Substitutions in a Nanobody Against the ApeI Dehydratase-Like Domain

The target was the ApeI dehydratase-like domain-containing protein, a bacterial protein, and the binder was a nanobody.

Target sequence: MIKHPKLLASEISADKSECILEIYIPKEIIFFLGHFADTPILPGVVQVDWAIYFSEKLMDINKNNIRDIPQVKFTQVIFPDTQLFLSLKRENNKIRFRYFDEINIYSLGIFKI

Starting nanobody sequence: QVQLQESGGGLVQAGGSLRLSCAASGRNSLLKAVGWFRQAPGKEREFVAAVELRGDNTYNADSVKGRFTISRDNAKNTVSLQMNSLKPEDTAVYYCAATPVVSVNVELYLYWGQGTQVTVSS

Predicted starting complex, target first:
Amino acid sequence: MIKHPKLLASEISADKSECILEIYIPKEIIFFLGHFADTPILPGVVQVDWAIYFSEKLMDINKNNIRDIPQVKFTQVIFPDTQLFLSLKRENNKIRFRYFDEINIYSLGIFKI
Amino acid sequence: QVQLQESGGGLVQAGGSLRLSCAASGRNSLLKAVGWFRQAPGKEREFVAAVELRGDNTYNADSVKGRFTISRDNAKNTVSLQMNSLKPEDTAVYYCAATPVVSVNVELYLYWGQGTQVTVSS
């Protein structure tokens, strides 16, 4: 079962404090299954979970240190078969993330680490 | 690590010209555009111009169309902003910035220079 987006490309800074990911969100992802609507959408909690997941995998972040509720703004819906960017930036004890493409900012937020 | 450094700011009389330069160091294969933004005192940072890093496409804000020309020199890894027919309203700190998307939206630019002051006297 597919739980994560396809990673098309990545650029990670040498100190691992910044990361840009180009991702593709296939319609076969498990979070689209079980929707009764004609057009399922990517849940906001999944967007946060993926930002944390990539921070742990690529930026030496220990996800077990994340205790606080993330501050997140969802501005546009993400549909299946979308290709977009996820940027992650460490600012002291916080990670700032953004999901976006050329047209939209889909979501942005901050979590403490 | 991408680092951007602006140069070429200064004091110039109205009607004059100035050429800003943005030198980039480091590599990021996902970056697609470099833009210029400006911020006057008490105002928000606003888009001025952008150039695609592949191909020849450029974009200008309406307020500077016909007066400002953005260009790039791939051999020197620089982006320049030629500013002609300068007005006191062009007085601002000018920033270059880089992004993986082609956009006028300041929120989509990920890497920023320190800025260079341009002052246009009447």

Nothing here was measured at the bench: the structures and the outcomes alike are computed predictions. Residues are numbered sequentially along each chain.

Design 1. Four substitutions went into the starting nanobody: Arg27Glu, Asn28Thr and Ser29Phe in CDR1, and Leu110Tyr in CDR3. Arg27 had only grazed target Glu11, while Asn28 rested against it. Ser29 hydrogen-bonded to Glu11 through both its backbone and its side chain, and Leu110 lay on target Ile20, Ser87 and Phe100. The quadruple variant's predicted grip on the target was far looser than before. The model offered no trustworthy placement for the new side chains. One likely contributor was Arg27Glu, which set a negative charge near the negative Glu11. The starting nanobody stayed the best design so far.

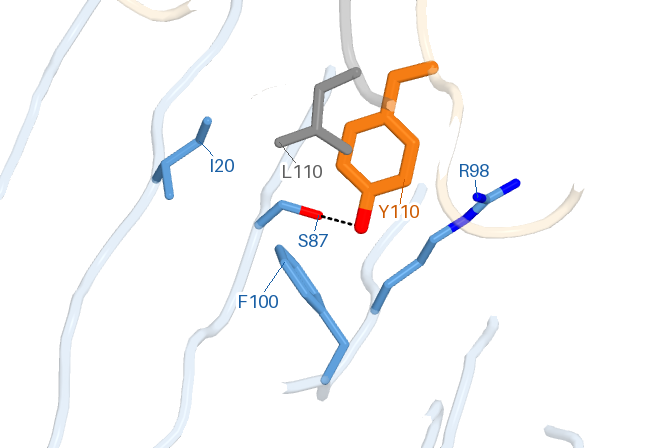
This close-up shows Leu110Tyr, with the old side chain in gray, the new one in orange, and target residues Ile20, Ser87, Arg98 and Phe100 in blue. Each close-up shows one of several predicted models, with close polar atoms joined by dashes; the text goes by what most predictions agree on, which may be fewer bonds.

Design 2. The next substitutions were Ser29Pro in CDR1 with Glu107Leu and Leu108Lys in CDR3. Ser29 held its hydrogen bonds to target Glu11. Glu107 hydrogen-bonded to target Arg98 through its backbone and touched Ile105, and Leu108 sat on target Phe100 and Ile105. The triple mutant was predicted to bind the target far more avidly than the best design so far. Pro29 still touched Glu11, and Leu107 kept the backbone hydrogen bond to Arg98. Lys108 stayed on Phe100 and Ile105, and its side chain now hydrogen-bonded to the backbone of Asp101 and Glu102. A positive charge probably suited that acidic pair. All three substitutions were carried forward.

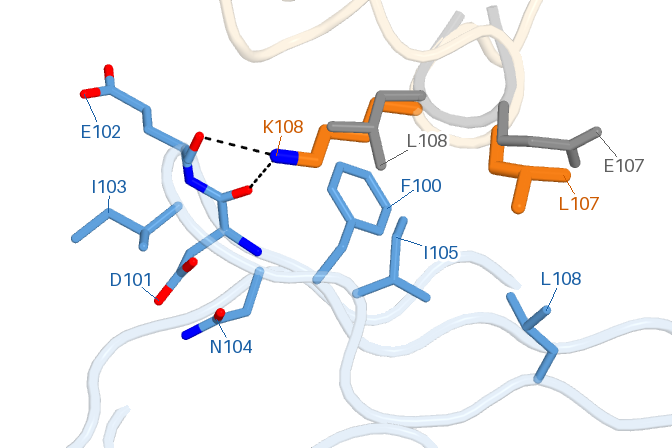
This close-up shows Leu108Lys and Glu107Leu beside target residues Phe100, Asp101, Glu102, Ile103, Asn104, Ile105 and Leu108.

Design 3. Here Pro29Asn and Lys32Arg in CDR1 were combined with Leu107Trp and Lys108Tyr in CDR3. Pro29 touched target Glu11, and Lys32 made slight contact with target Glu102. Leu107 had its backbone hydrogen bond to Arg98, and Lys108 its contacts with Phe100, Ile105 and the backbone of Asp101 and Glu102. It seemed, on prediction, that this variant bound the target far less strongly than the best design so far. None of the four new residues was placed with confidence. Tyrosine lacks lysine's positive charge, which may have mattered beside Asp101 and Glu102. None of the four was kept.

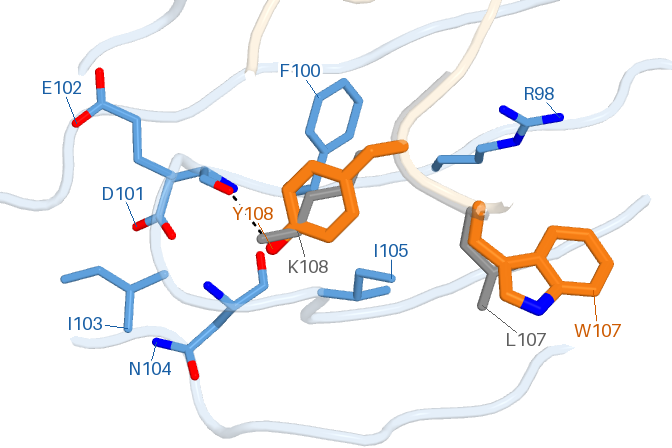
This close-up shows Lys108Tyr and Leu107Trp beside target residues Arg98, Phe100, Asp101, Glu102, Ile103, Asn104 and Ile105.

Design 4. Ala33Gly in CDR1 joined Val104Ser and Leu107Glu in CDR3. Neither Ala33 nor Val104 had a steady contact with the target, while Leu107 hydrogen-bonded to target Arg98 through its backbone. The predicted outcome of the three substitutions for engagement of the target was a loss, though not among the large ones. Gly33 and Ser104 still touched nothing steadily. Glu107 gave up the hydrogen bond to Arg98 and leaned on target Ile105 and Leu108. A charged side chain was probably a poor partner for two greasy ones. The best design so far was unchanged.

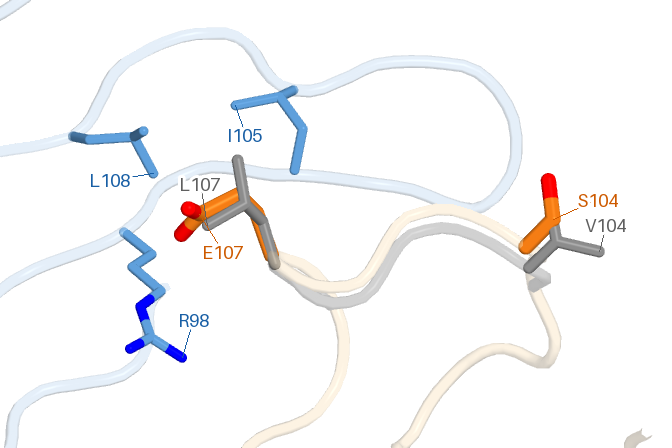
This close-up shows Leu107Glu and Val104Ser beside target residues Arg98, Ile105 and Leu108.

Design 5. Two substitutions were paired: Pro29Ser in CDR1 and Lys108Arg in CDR3. Pro29 lay against target Glu11. Lys108 sat on Phe100 and Ile105 and hydrogen-bonded to the backbone of Asp101 and Glu102. The double variant's predicted grip on the target was far looser than before. Neither new residue had a reliable position, so the contacts gave no explanation. Arginine keeps the positive charge but is bulkier than lysine, and that extra size may have been awkward here. Pro29 and Lys108 were retained.

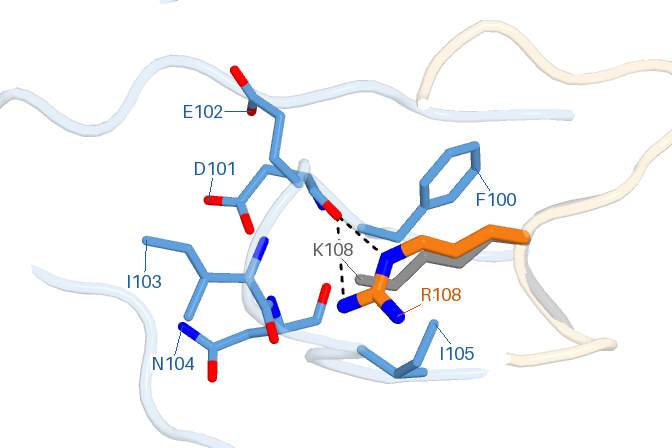
This close-up shows Lys108Arg beside target residues Phe100, Asp101, Glu102, Ile103, Asn104 and Ile105.

Design 6. Asn28Ile and Pro29Arg in CDR1 were tried with Leu110Glu and Tyr111Asn in CDR3. Asn28 and Pro29 both touched target Glu11, Leu110 covered Ile20, Ser87 and Phe100, and Tyr111 lay on Glu18 and Ile20. The quadruple mutant was predicted to bind the target far less avidly than the best design so far. Yet there were new polar contacts: Arg29 hydrogen-bonded to the backbone of target Ser10, and Glu110 bonded to Ser87 and formed a salt bridge with Arg98. Ile28 and Asn111 kept only faint contact, with Glu11 and Glu18. The polar gains probably did not repay the nonpolar contact lost from Ile20 and Phe100. All four were dropped.

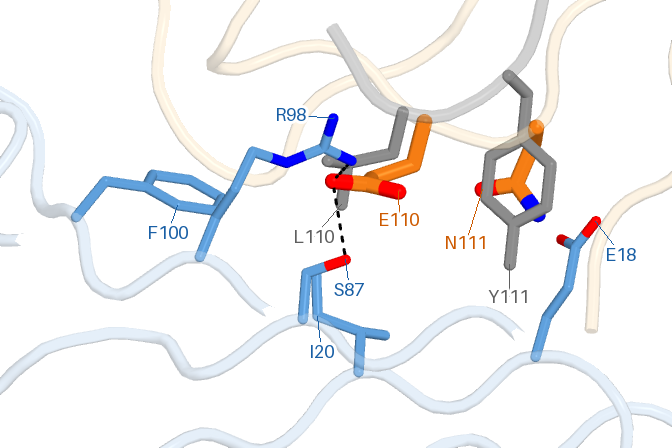
This close-up shows Leu110Glu and Tyr111Asn beside target residues Glu18, Ile20, Ser87, Arg98 and Phe100.

Design 7. All four substitutions fell in CDR3: Pro100Leu, Tyr109Phe, Leu110Val and Tyr111Phe. Pro100 sat on target Phe85 and Phe100, and Tyr109 brushed Arg98. Leu110 covered Ile20, Ser87 and Phe100, and Tyr111 touched Glu18 and Ile20. It seemed, on prediction, that this variant bound the target far less strongly than the best design so far. No confident arrangement emerged for the altered loop. Valine is smaller than leucine, so position 110 may have covered less of the nonpolar surface. The earlier residues stayed.

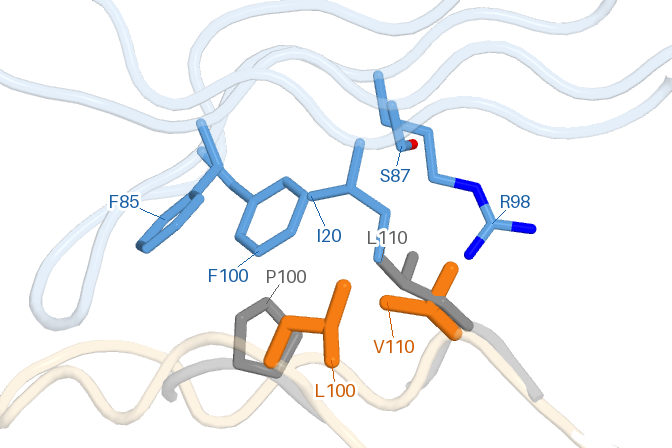
This close-up shows Leu110Val and Pro100Leu, with the variant laid onto the earlier design's pose, beside target residues Ile20, Phe85, Ser87, Arg98 and Phe100.

Design 8. Thr99Ser and Val104Ser, both in CDR3, came next. Neither Thr99 nor Val104 had a steady contact with the target. The predicted outcome of the pair for engagement of the target was an improvement. The two serines did not touch the target steadily either, so the contacts do not explain the gain. Both substitutions were carried forward.

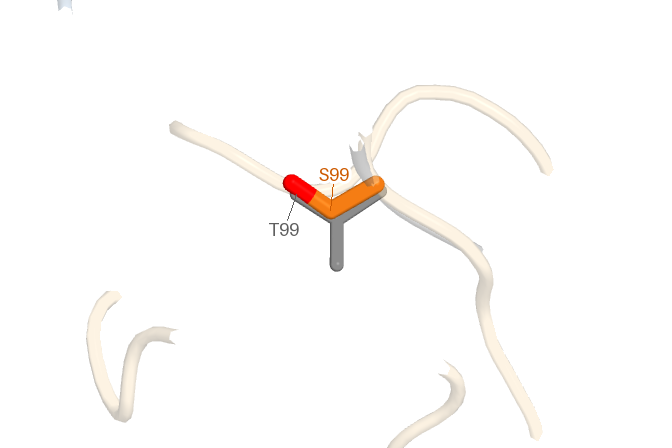
This close-up shows Thr99Ser, with no target residue close enough to be drawn.

Design 9. Val34Thr in CDR1, Glu52Ser and Asp56Gly in CDR2, and Val106Glu in CDR3 were introduced together. None of the four original residues touched the target steadily. The quadruple variant's predicted grip on the target was tighter than before. The new residues made no steady contact themselves. Elsewhere, binder Leu31 gained contact with target Ile20, while Tyr111 moved off Ile20 and onto Glu18. Those shifts were too modest to account for the gain with any certainty. All four substitutions joined the best design so far.

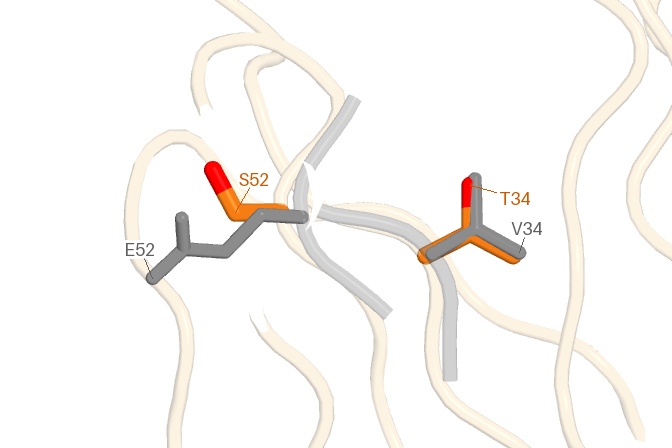
This close-up shows Val34Thr and Glu52Ser, with no target residue close enough to be drawn.

Design 10. Leu30Arg in CDR1 was combined with Tyr109Arg and Tyr111Phe in CDR3. Leu30 nestled against target Ala9, Ser10, Glu11 and Ile20. Tyr109 hydrogen-bonded to Arg98 through its backbone, and Tyr111 touched Glu18 and hydrogen-bonded to it. The triple mutant was predicted to bind the target far less avidly than the best design so far. The model could not settle the new residues. Arginine at position 30 probably put a charge where the nonpolar Ala9 and Ile20 had met a leucine. Nothing was carried forward.

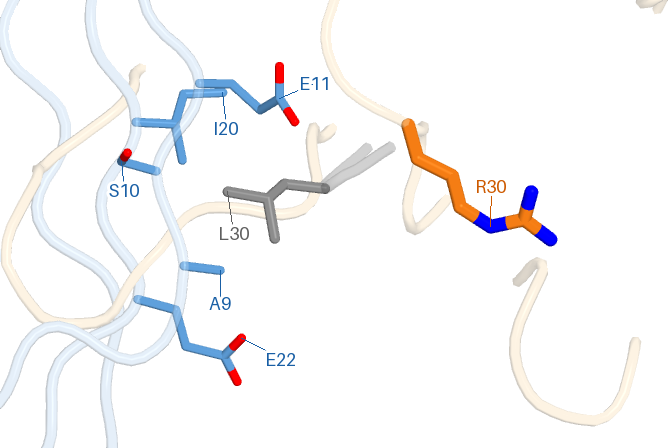
This close-up shows Leu30Arg, with the variant laid onto the earlier design's pose, beside target residues Ala9, Ser10, Glu11, Ile20 and Glu22.

Design 11. The substitutions were Leu30Phe in CDR1 with Lys108Arg and Tyr109Gly in CDR3. Leu30 covered target Ala9, Ser10, Glu11 and Ile20. Lys108 held Phe100, Ile105 and the backbone of Asp101 and Glu102, and Tyr109 had its backbone hydrogen bond to Arg98. It seemed, on prediction, that this variant bound the target far less strongly than the best design so far. The new side chains had no dependable positions. Glycine has no side chain and is very flexible, which may have loosened the loop. The three originals remained.

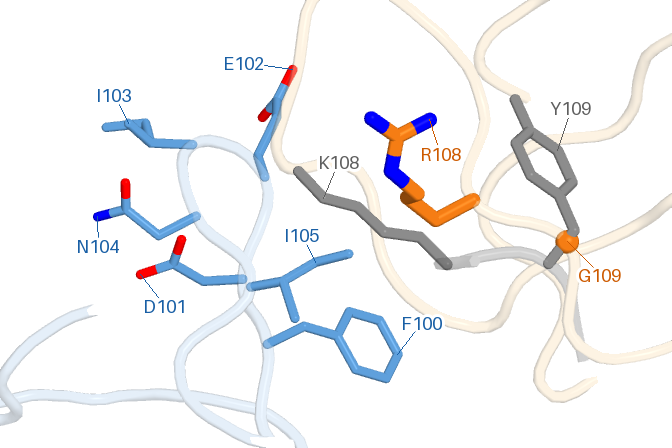
This close-up shows Lys108Arg and Tyr109Gly, with the variant laid onto the earlier design's pose, beside target residues Phe100, Asp101, Glu102, Ile103, Asn104 and Ile105.

Design 12. Leu30Val in CDR1 went in with Val101Ala, Lys108Ile and Leu110Val in CDR3. Leu30 covered target Ala9, Ser10, Glu11 and Ile20, and Val101 touched Phe85, Phe100, Asp101 and Glu102. Lys108 had its contacts with Phe100 and Ile105 and its hydrogen bonds to the backbone of Asp101 and Glu102. Leu110 lay on Ile20, Ser87, Arg98 and Phe100. The predicted outcome of the four substitutions for engagement of the target was a large loss. No new contact could be assigned with confidence. Isoleucine's side chain cannot form the hydrogen bonds that Lys108 made, a probable part of the cost. None was adopted.

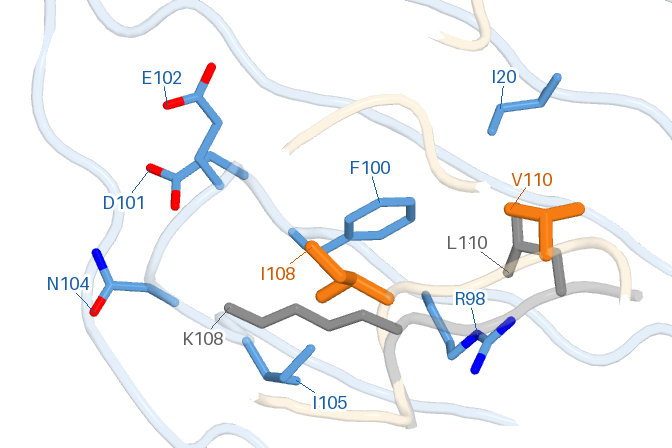
This close-up shows Lys108Ile and Leu110Val beside target residues Ile20, Arg98, Phe100, Asp101, Glu102, Asn104 and Ile105.

Design 13. Pro100Leu and Tyr109Phe, both in CDR3, were tested as a pair. Pro100 sat on target Phe85 and Phe100, and Tyr109 hydrogen-bonded to Arg98 through its backbone. The double variant's predicted grip on the target was far looser than before. Neither replacement was confidently placed. Proline is rigid and leucine is not, so the loop may have lost some of its shape, though the pair cannot be separated. Pro100 and Tyr109 stayed.

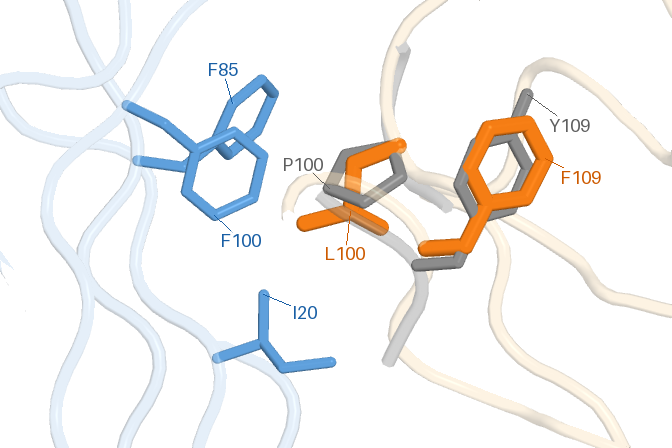
This close-up shows Pro100Leu and Tyr109Phe beside target residues Ile20, Phe85 and Phe100.

Design 14. Leu30Phe and Leu31Ile in CDR1 accompanied Val101Met and Leu107Val in CDR3. Leu30 covered target Ala9, Ser10, Glu11 and Ile20, and Leu31 touched Ile20. Val101 met Phe85, Phe100, Asp101 and Glu102, while Leu107 touched Ile105 and hydrogen-bonded to Arg98 through its backbone. The quadruple mutant was predicted to bind the target far less avidly than the best design so far. Even so, Phe30 added contacts with Glu22 and Phe85, Met101 kept those of Val101, and Val107 kept its bond and gained Arg98 and target Leu108. Binder Asn105 also gained Ile105, while Ile31 lost Ile20 and binder Leu110 lost Ser87. On balance, the contacts do not explain so large a loss. The set was discarded.

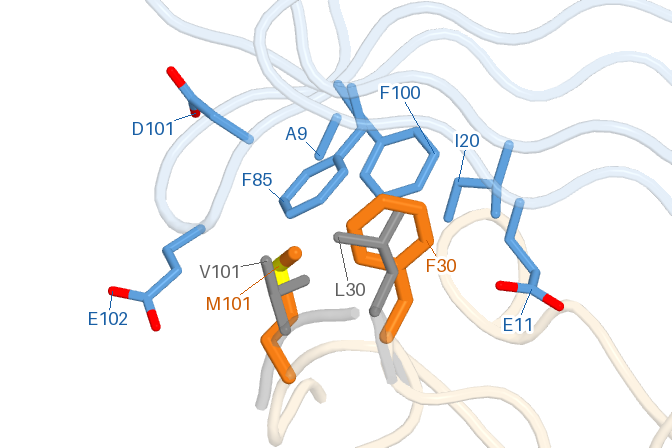
This close-up shows Leu30Phe and Val101Met beside target residues Ala9, Glu11, Ile20, Phe85, Phe100, Asp101 and Glu102.

Design 15. Val101Ala and Leu107Ile, both in CDR3, followed. Val101 touched target Phe85, Phe100, Asp101 and Glu102, and Leu107 had Ile105 and the backbone hydrogen bond to Arg98. It seemed, on prediction, that this variant bound the target less strongly than the best design so far, by a clear but not large margin. Ile107 kept both of its predecessor's contacts. Ala101 kept only Glu102, which binder Val102 now touched too. Alanine was probably too small to cover the two phenylalanines. Both substitutions were dropped.

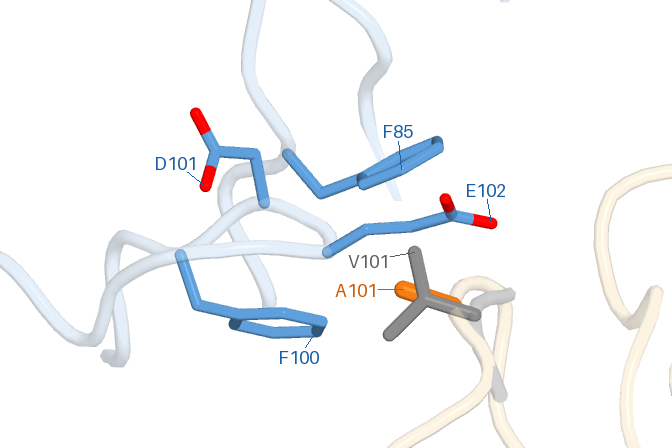
This close-up shows Val101Ala beside target residues Phe85, Phe100, Asp101 and Glu102.

Design 16. Leu30Asn in CDR1 was combined with Asn105Leu and Leu107Tyr in CDR3. Leu30 covered target Ala9, Ser10, Glu11 and Ile20, and Asn105 made marginal contact with Ile105. Leu107 touched Ile105 and hydrogen-bonded to Arg98 through its backbone. The predicted outcome of the three substitutions for engagement of the target was a large loss. The new residues had no confident placement. Asparagine is polar, and so probably a weaker match than leucine for Ala9 and Ile20. The best design so far stood.

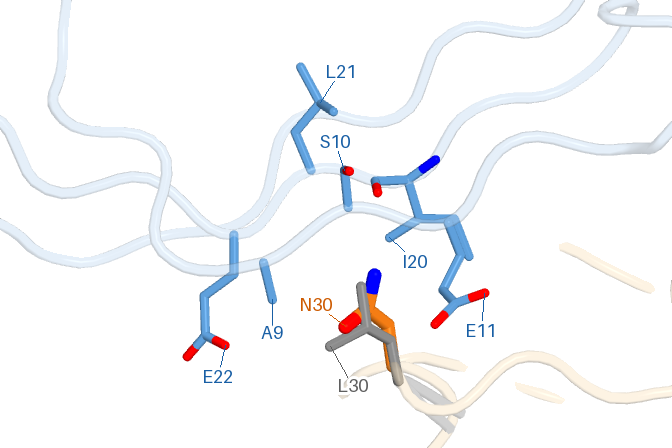
This close-up shows Leu30Asn, with the variant laid onto the earlier design's pose, beside target residues Ala9, Ser10, Glu11, Ile20, Leu21 and Glu22.

The overall best was therefore the product of designs 2, 8 and 9, and it was predicted to bind far more strongly than the starting nanobody.

Best nanobody sequence: QVQLQESGGGLVQAGGSLRLSCAASGRNPLLKATGWFRQAPGKEREFVAAVSLRGGNTYNADSVKGRFTISRDNAKNTVSLQMNSLKPEDTAVYYCAASPVVSSNELKYLYWGQGTQVTVSS

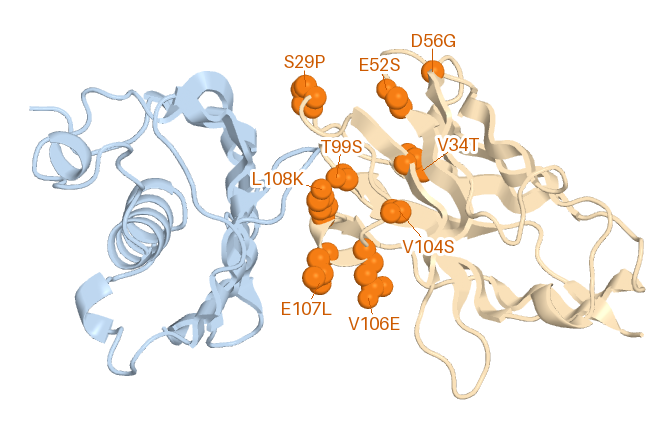
This view shows the whole final complex, with the target in pale blue, the binder in pale orange, and the side chains that differ from the start as orange spheres.

What this target wants from a binder, as far as the predictions go, is a nonpolar surface with one well-placed positive charge. In CDR1, they favor leucine at position 30, against Ala9 and Ile20; arginine, asparagine, valine and phenylalanine all came in losing groups. Asn28 and Pro29 beside Glu11 also looked worth keeping, though no trial isolated either.

In CDR3, the predictions favor Pro100 and Val101 against Phe85 and Phe100, with alanine at 101 probably too small. They favor leucine at 110, where tyrosine, glutamate and valine all appeared in heavily losing sets. Lysine suited position 108, near Asp101 and Glu102, and arginine was no proven substitute despite its charge. Position 107 seemed to want a modest nonpolar residue such as leucine, not glutamate. Tyr109, which bonds through its backbone, and Tyr111, beside Glu18, are best left alone.

The things to avoid are charged or polar side chains on the nonpolar patch and the assumption that more contacts mean a stronger predicted grip. Positions away from the target deserve attention too, since both later predicted gains came from them, for reasons the contacts do not show. Most substitutions were tested in groups, so these lessons remain tentative, and whether any of these designs truly binds is unknown.